A minibinder against an erythromycin biosynthesis protein CIII-like domain, one mutant at a time

Our target today is the erythromycin biosynthesis protein CIII-like C-terminal domain-containing protein from Micromonosporaceae, and the sequence we work with may be just one domain of it.

Target sequence: MLVTLGTLVNRKELLTRVLAELARIPVDCVLAAGDRAAEIAAHAPAHVQVQPFADLGRLAASCTALICHGGFGSILHAVVHGLPVTVLPYNADQEWNAERMRAIGAGRRVGWDELGDGALAAAVEEMHSPPPLRAARLLAAELGSMPSPDQVADLLTAEIGATR

Starting minibinder, the first parent: MKEKAEKALIDILREYPGKIPKTDYRFQLLFGLWLFRLAESKIFSEEFRKEIKEILKELQERYRKK

Computed backbone of the complex, before any changes:
Amino acid sequence: MLVTLGTLVNRKELLTRVLAELARIPVDCVLAAGDRAAEIAAHAPAHVQVQPFADLGRLAASCTALICHGGFGSILHAVVHGLPVTVLPYNADQEWNAERMRAIGAGRRVGWDELGDGALAAAVEEMHSPPPLRAARLLAAELGSMPSPDQVADLLTAEIGATR
Amino acid sequence: MKEKAEKALIDILREYPGKIPKTDYRFQLLFGLWLFRLAESKIFSEEFRKEIKEILKELQERYRKK
């Protein structure tokens, strides 16, 4: 399982709260902790691998689920790789993404105020079940049917050539 | 000439958020993710990517109160 919080890794208190919850969840995971990785790793349990950066494109292919803050970059990588997400949203844009992933059935929202209540463990367990995985796969296929950046660029080039 | 093609696409995309039904959470997310992919691609000019980011913000603002 991959855990990425974007710029929230600059908030040591939030990283510490997340690490404490991950310690109670018996799922091997990678935590992307930014510049705090060495500091956080000193207190990490054996099943939590702390890294400064996680290559989402590489690690997502070998992961079963994602925990994230709900940023577009993290959600995009989850969808591209057909991963269910547990979202810990901190701002309104992240809440927007979390609600849509939940409504689609490929995500679960956990509030920061719910950490310590077992909500994260319950969400992780649910996100490893067949229904969210199926929903995430369908979403991946739908995104993959939309024009890629390369295809869009080719269309723009063809319009330029056609107008000559 | 490339600027003209990019501007035409931006004009089309800028109007599109208003055409998505408020209950269509799936397409709202898919369109938002697709816009984000374009905005992160260095194939496009910096100005094009900035305009796409603005459209993405407009999409989220339009449906924030759901």

Every structure and every binding effect I describe is a computed prediction; none of it has been measured.

The first mutant carries one swap, R26->T, in the binder's second helix. Predicted binding is essentially unchanged, so the starting design remains the parent. In the parent, R26 lies against I104 and E142 of the target and forms a salt bridge with E142. The shorter, uncharged T26 keeps only the I104 contact. Perhaps that salt bridge, on the protein's surface, was adding little overall.

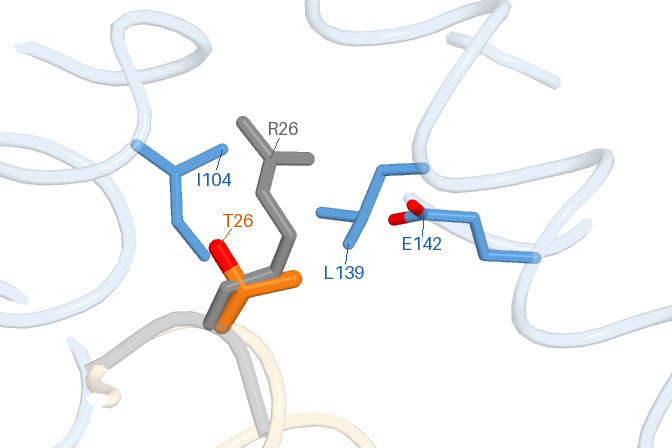
Close-up of R26->T, with the old side chain in gray, the new one in orange and target residues I104, L139 and E142 in blue. The close-ups each come from a single predicted structure, whose polar contacts are dashed; the description keeps to bonds found in a majority of the models.

Next come three swaps together, K2->I/L38->P/R64->I: one in helix 1, one in helix 2, one in the loop after helix 3. This mutant is much less likely to bind, by the model, and the parent stays. In the parent, K2 touches I160, L38 sits on P149 and V152, and R64 pairs with D93 while its side chain hydrogen-bonds to the backbone of A92. For the mutant, the model finds no reliable placement, so there are no new contacts to read. Proline usually disrupts a helix, which makes L38->P a natural suspect, but the swaps were never separated here.

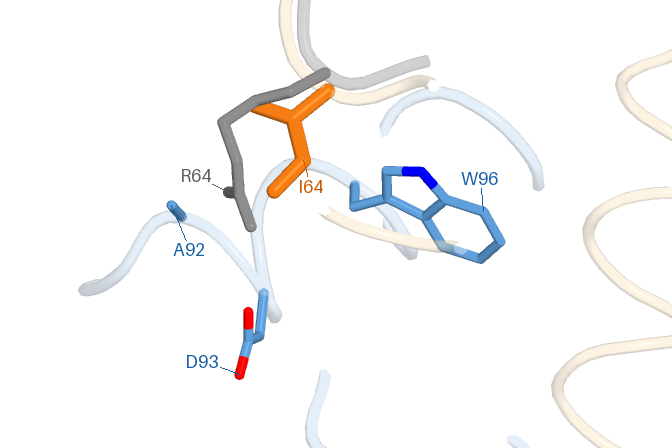
Close-up of R64->I, with target residues A92, D93 and W96.

Now a single swap in the middle of helix 2, L30->H. It is expected to hurt, and the parent is kept. L30 rests against L139, E142 and L143 of the target. H30 still touches L139 and E142 and gains a hydrogen bond to E142, but it loses L143. The likely reason is that a polar ring is a poorer fit than leucine beside those target leucines, and the new hydrogen bond doesn't make up the difference.

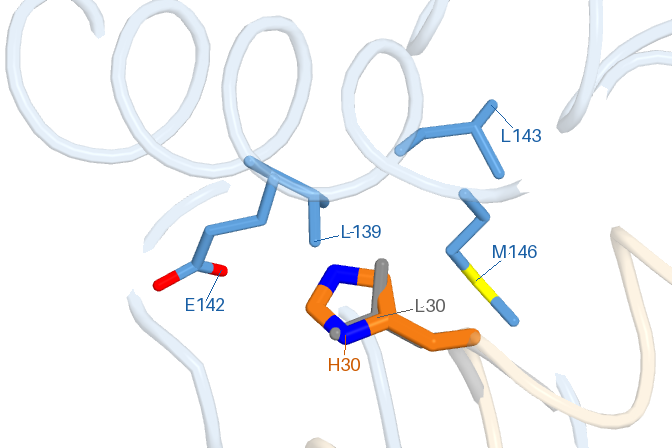
Close-up of L30->H, with target residues L139, E142, L143 and M146.

The same swap returns with company, all in helix 2: L30->H/F36->S/L38->M. Predicted binding is weaker, and the parent holds its place. H30 now meets only E142. F36 had been lying across F72, G73 and L76, while the small S36 reaches only F72. M38 keeps L38's contacts with P149 and V152. Since L30->H is harmful alone, it probably contributes here; lost greasy surface at position 36 may add to it, though this mutant can't say how much.

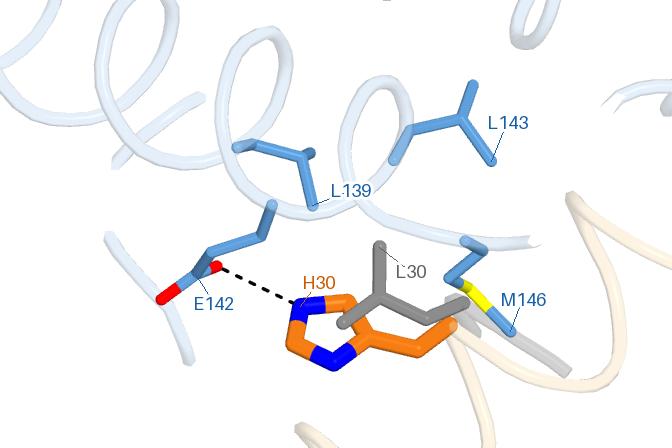
Close-up of L30->H in the triple mutant, with target residues L139, E142, L143 and M146.

We move to the loop after helix 2 for F44->P. The model sees no real difference, so the parent carries on. That is curious, because F44 touches P149, V152, A153 and L156, and P44 makes no lasting contact with the target at all. Elsewhere, E6 picks up a contact with L156, while R64 loses its hydrogen bond to the backbone of A92. The contacts alone don't explain why so large a loss costs so little.

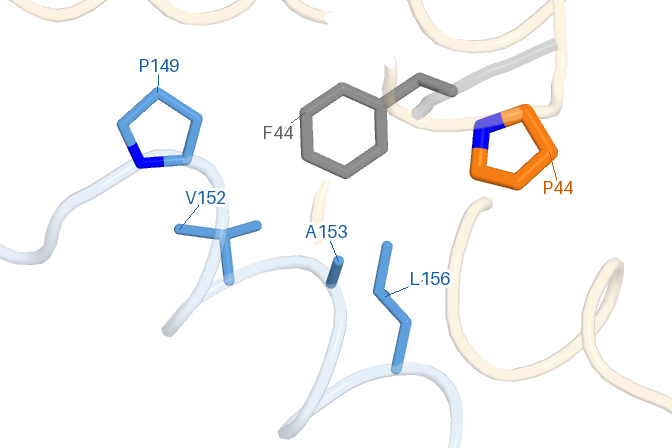
Close-up of F44->P, with target residues P149, V152, A153 and L156.

The next mutant pairs W34->Y in helix 2 with I43->R in the loop that follows. Predicted binding comes out level with the parent, which stays. W34 sits on M146, and its side chain hydrogen-bonds to the backbone of P147. Y34 keeps both features and also rests against P147. I43 touches D150; R43 instead forms salt bridges with D150 and D154 and lies against A153. Opposite charges attract, so R43 looks sensible on paper, yet the pair brings no predicted gain.

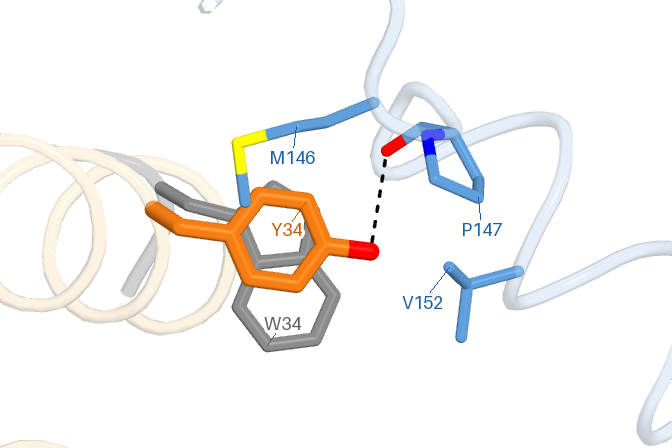
Close-up of W34->Y, with target residues M146, P147 and V152.

Here is a single swap near the binder's C-terminus, K65->N. Predicted binding is stronger, and this mutant becomes the parent. K65 had no lasting contact with the target. N65 lies against E99, hydrogen-bonds to R100, and uses its side chain to hydrogen-bond to the backbone of E95. There is a price next door, where R64 gives up its salt bridge with D93 and its hydrogen bond to the backbone of A92. A plausible reading is that a short, neutral amide suits this polar patch, and that losing a positive charge near R100 helps too.

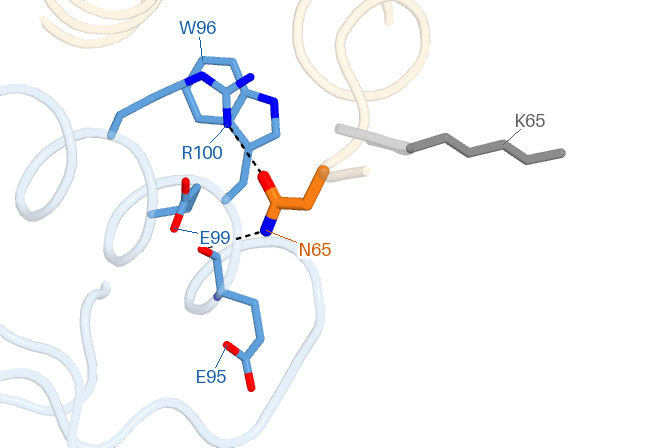
Close-up of K65->N, with target residues E95, W96, E99 and R100.

On that new parent we try R26->T/W34->F/Q60->M, with two swaps in helix 2 and one in helix 3. The mutant is more likely to bind, by the model, and it takes over as the parent. T26 again keeps I104 and gives up E142. F34 loses W34's hydrogen bond to the backbone of P147 but touches M146, P147 and V152. M60 keeps Q60's contacts with F72, D93 and W96, along with the backbone hydrogen bond to W96. R26->T made no difference alone in the starting design, so the gain may owe more to the greasier side chains at 34 and 60, but nothing here separates them.

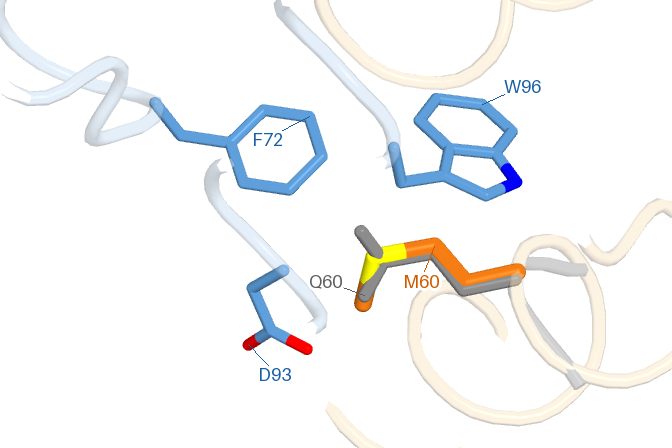
Close-up of Q60->M, with target residues F72, D93 and W96.

Two phenylalanines now receive a hydroxyl each: F31->Y in helix 2 and F44->Y in the loop. The outcome is a tie, and the parent stays put. Residue 31 only grazes M146, before and after. Y44 gains side-chain hydrogen bonds to the backbone of P149 and A153, but no longer rests against V152 or L156. The simplest inference is a trade, with new polar contacts offsetting lost greasy ones.

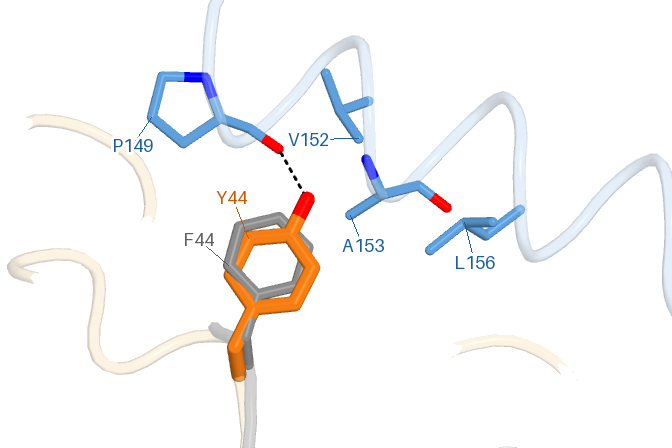
Close-up of F44->Y, with target residues P149, V152, A153 and L156.

The following mutant combines K2->M/A5->I in helix 1 with L33->F in helix 2. It is expected to hurt, so the parent is unchanged. On paper the contacts look richer: I5 touches I160 as well as L156, and F33 adds F72 and L143 to L33's set of I75, L76 and V79. Against that, M2 only brushes I160, and F44 lets go of L156. Perhaps the bulkier side chains strain a surface that was already well filled, but that is a guess about the trio, not a verdict on any one swap.

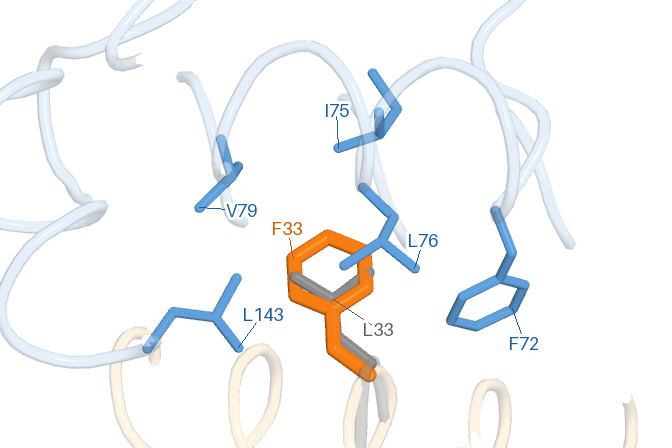
Close-up of L33->F, with target residues F72, I75, L76, V79 and L143.

Back to the C-terminal loop for Y63->W alone. Predicted binding is weaker, and the parent survives. Yet the listed contacts are identical: in both versions, residue 63 hydrogen-bonds to W96 and R100 through its own backbone, not its side chain. The contacts therefore offer no explanation for the drop.

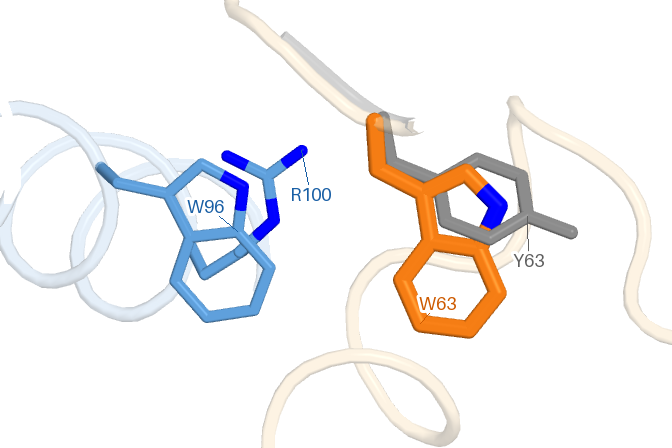
Close-up of Y63->W, with target residues W96 and R100.

Three arginines go in at once: L30->R/L33->R in helix 2 and I43->R in the loop. Predicted binding is far weaker, and the parent remains. In the parent, L30 covers L139, E142, L143 and M146, L33 covers I75, L76 and V79, and I43 touches D150. The model can't place the mutant with any confidence. I43->R was tolerated earlier alongside W34->Y, so suspicion falls on the two helix swaps, which would push positive charge into a largely greasy area.

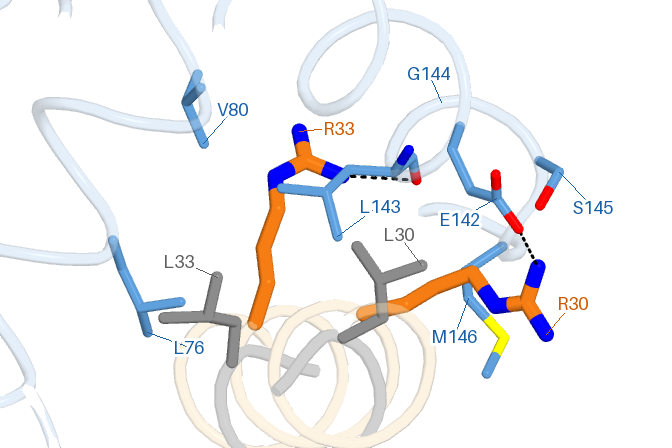
Close-up of L33->R and L30->R, with target residues L76, V80, E142, L143, G144, S145 and M146.

Another triple follows: K2->H in helix 1, with L33->K/R37->K in helix 2. The model expects this to hurt badly, and we keep the parent. Before the change, K2 touches I160, L33 sits among I75, L76 and V79, and R37 lies against L76 and P149. Afterwards there is no dependable pose to inspect. R37->K preserves the charge, whereas L33->K puts a new one beside greasy target residues, so L33->K is the likelier culprit, though it isn't isolated.

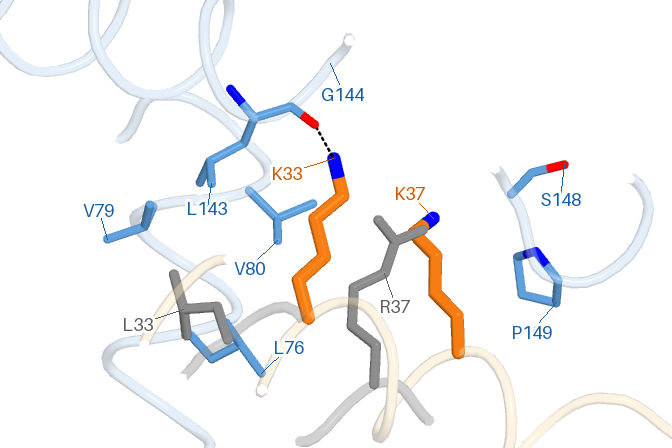
Close-up of L33->K and R37->K, with target residues L76, V79, V80, L143, G144, S148 and P149.

Early in helix 2 we test Y25->E. Predicted binding holds steady, without a gain, so the parent is retained. Y25 rests against R100 and A103, and E25 touches the same residues. Glutamate gives up the aromatic ring, but its negative charge may be welcome near the positive R100, which could balance the account.

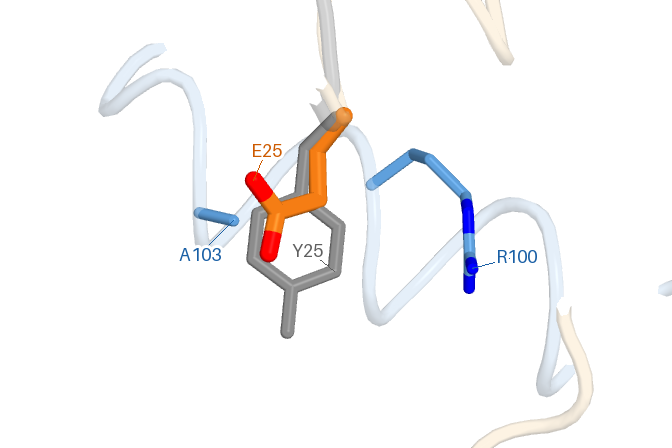
Close-up of Y25->E, with target residues R100 and A103.

K2->I, seen earlier inside a failing triple, now gets a trial of its own in helix 1. It makes no appreciable difference, and the parent stays. Both K2 and I2 touch I160. An isoleucine might seem the better partner for another isoleucine, but this looks like an edge position where the choice matters little.

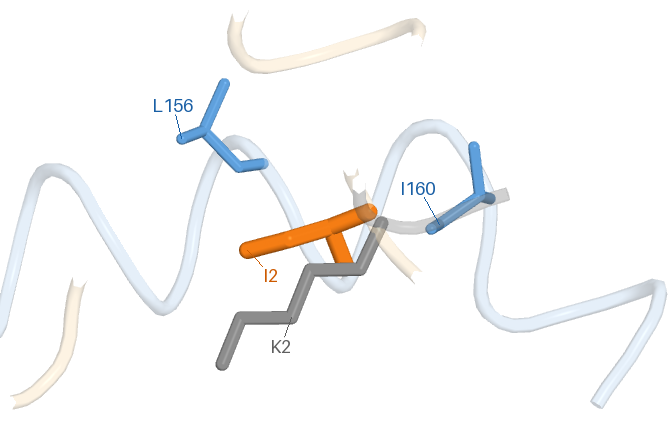
Close-up of K2->I, with target residues L156 and I160.

The next mutant is L33->N/F34->I/M60->L, with two swaps in helix 2 and one in helix 3. It is much less likely to bind, by the model, and the parent is kept. The parent has L33 on I75, L76 and V79, F34 on M146, P147 and V152, and M60 on F72, D93 and W96. The mutant yields no trustworthy pose. Placing a polar asparagine at 33, among greasy target residues, is a reasonable suspect, but the other swaps could share the blame.

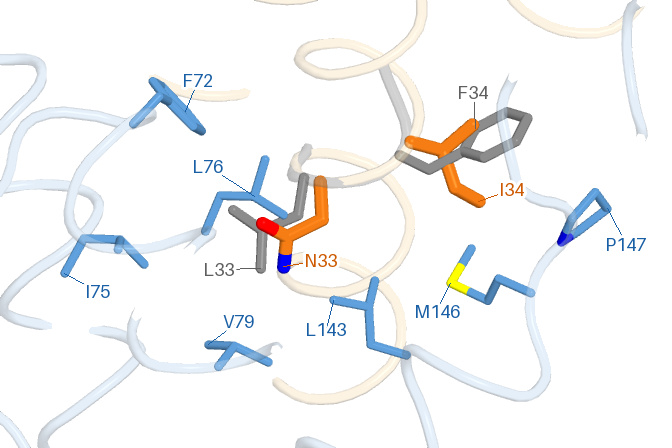
Close-up of L33->N and F34->I, the mutant laid onto the earlier design's pose, with target residues F72, I75, L76, V79, L143, M146 and P147.

Now F36->Y in helix 2 joins Y63->H in the C-terminal loop. Predicted binding is stronger, and this mutant becomes the parent. Y36 keeps F36's contacts with F72, G73 and L76, and H63 keeps the backbone hydrogen bonds to W96 and R100. With nothing changed in the listed contacts, we can't say where the gain comes from, or which swap supplies it.

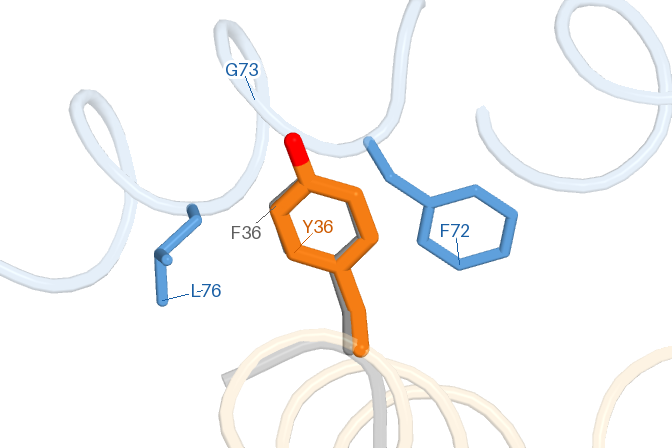
Close-up of F36->Y, with target residues F72, G73 and L76.

That parent is the overall best. It carries R26->T, W34->F, F36->Y, Q60->M, Y63->H and K65->N, and its predicted binding is far stronger than the starting design's.

Final design: MKEKAEKALIDILREYPGKIPKTDYTFQLLFGLFLYRLAESKIFSEEFRKEIKEILKELMERHRNK

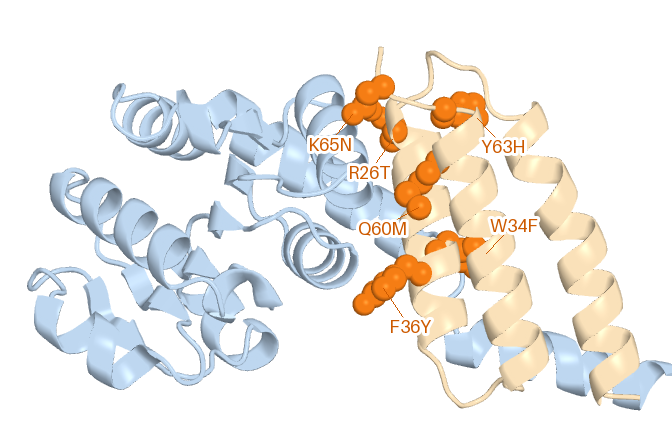
The whole final complex, with the target in pale blue, the binder in pale orange and the side chains that differ from the start shown as orange spheres.

So what does this target want from a binder? The predictions favor a greasy face along helix 2. L30 meets L139, L143 and M146, and leucine is the best choice tried there: histidine hurts by itself, and arginine appears only in a failing triple. L33 meets I75, L76 and V79. Every mutant that replaced it did worse, most severely with lysine, arginine or asparagine, although always with other swaps present.

Around that core, position 34 seems to suit an aromatic side chain against M146 and P147, and position 36 a large one against F72 and L76; tyrosine and phenylalanine both serve at 36. Position 38 is best left as leucine on P149 and V152, since proline and methionine there appeared only in weaker mutants. At position 60, methionine beside F72 and W96 belongs to an improved combination.

At the C-terminal end the needs are more polar. N65, beside E95, E99 and R100, is the clearest single gain we have. Position 63 is sensitive in a way its contacts don't reveal: tryptophan hurts, while histidine came in with a gain it shares with F36->Y.

Other places are forgiving. Positions 2, 25, 26 and 44 each accept at least one quite different side chain with little predicted change, so they are poor places to look for large gains. What the predictions advise against is charged or polar side chains in the middle of helix 2, proline within that helix, and the assumption that an extra contact or salt bridge must mean stronger binding.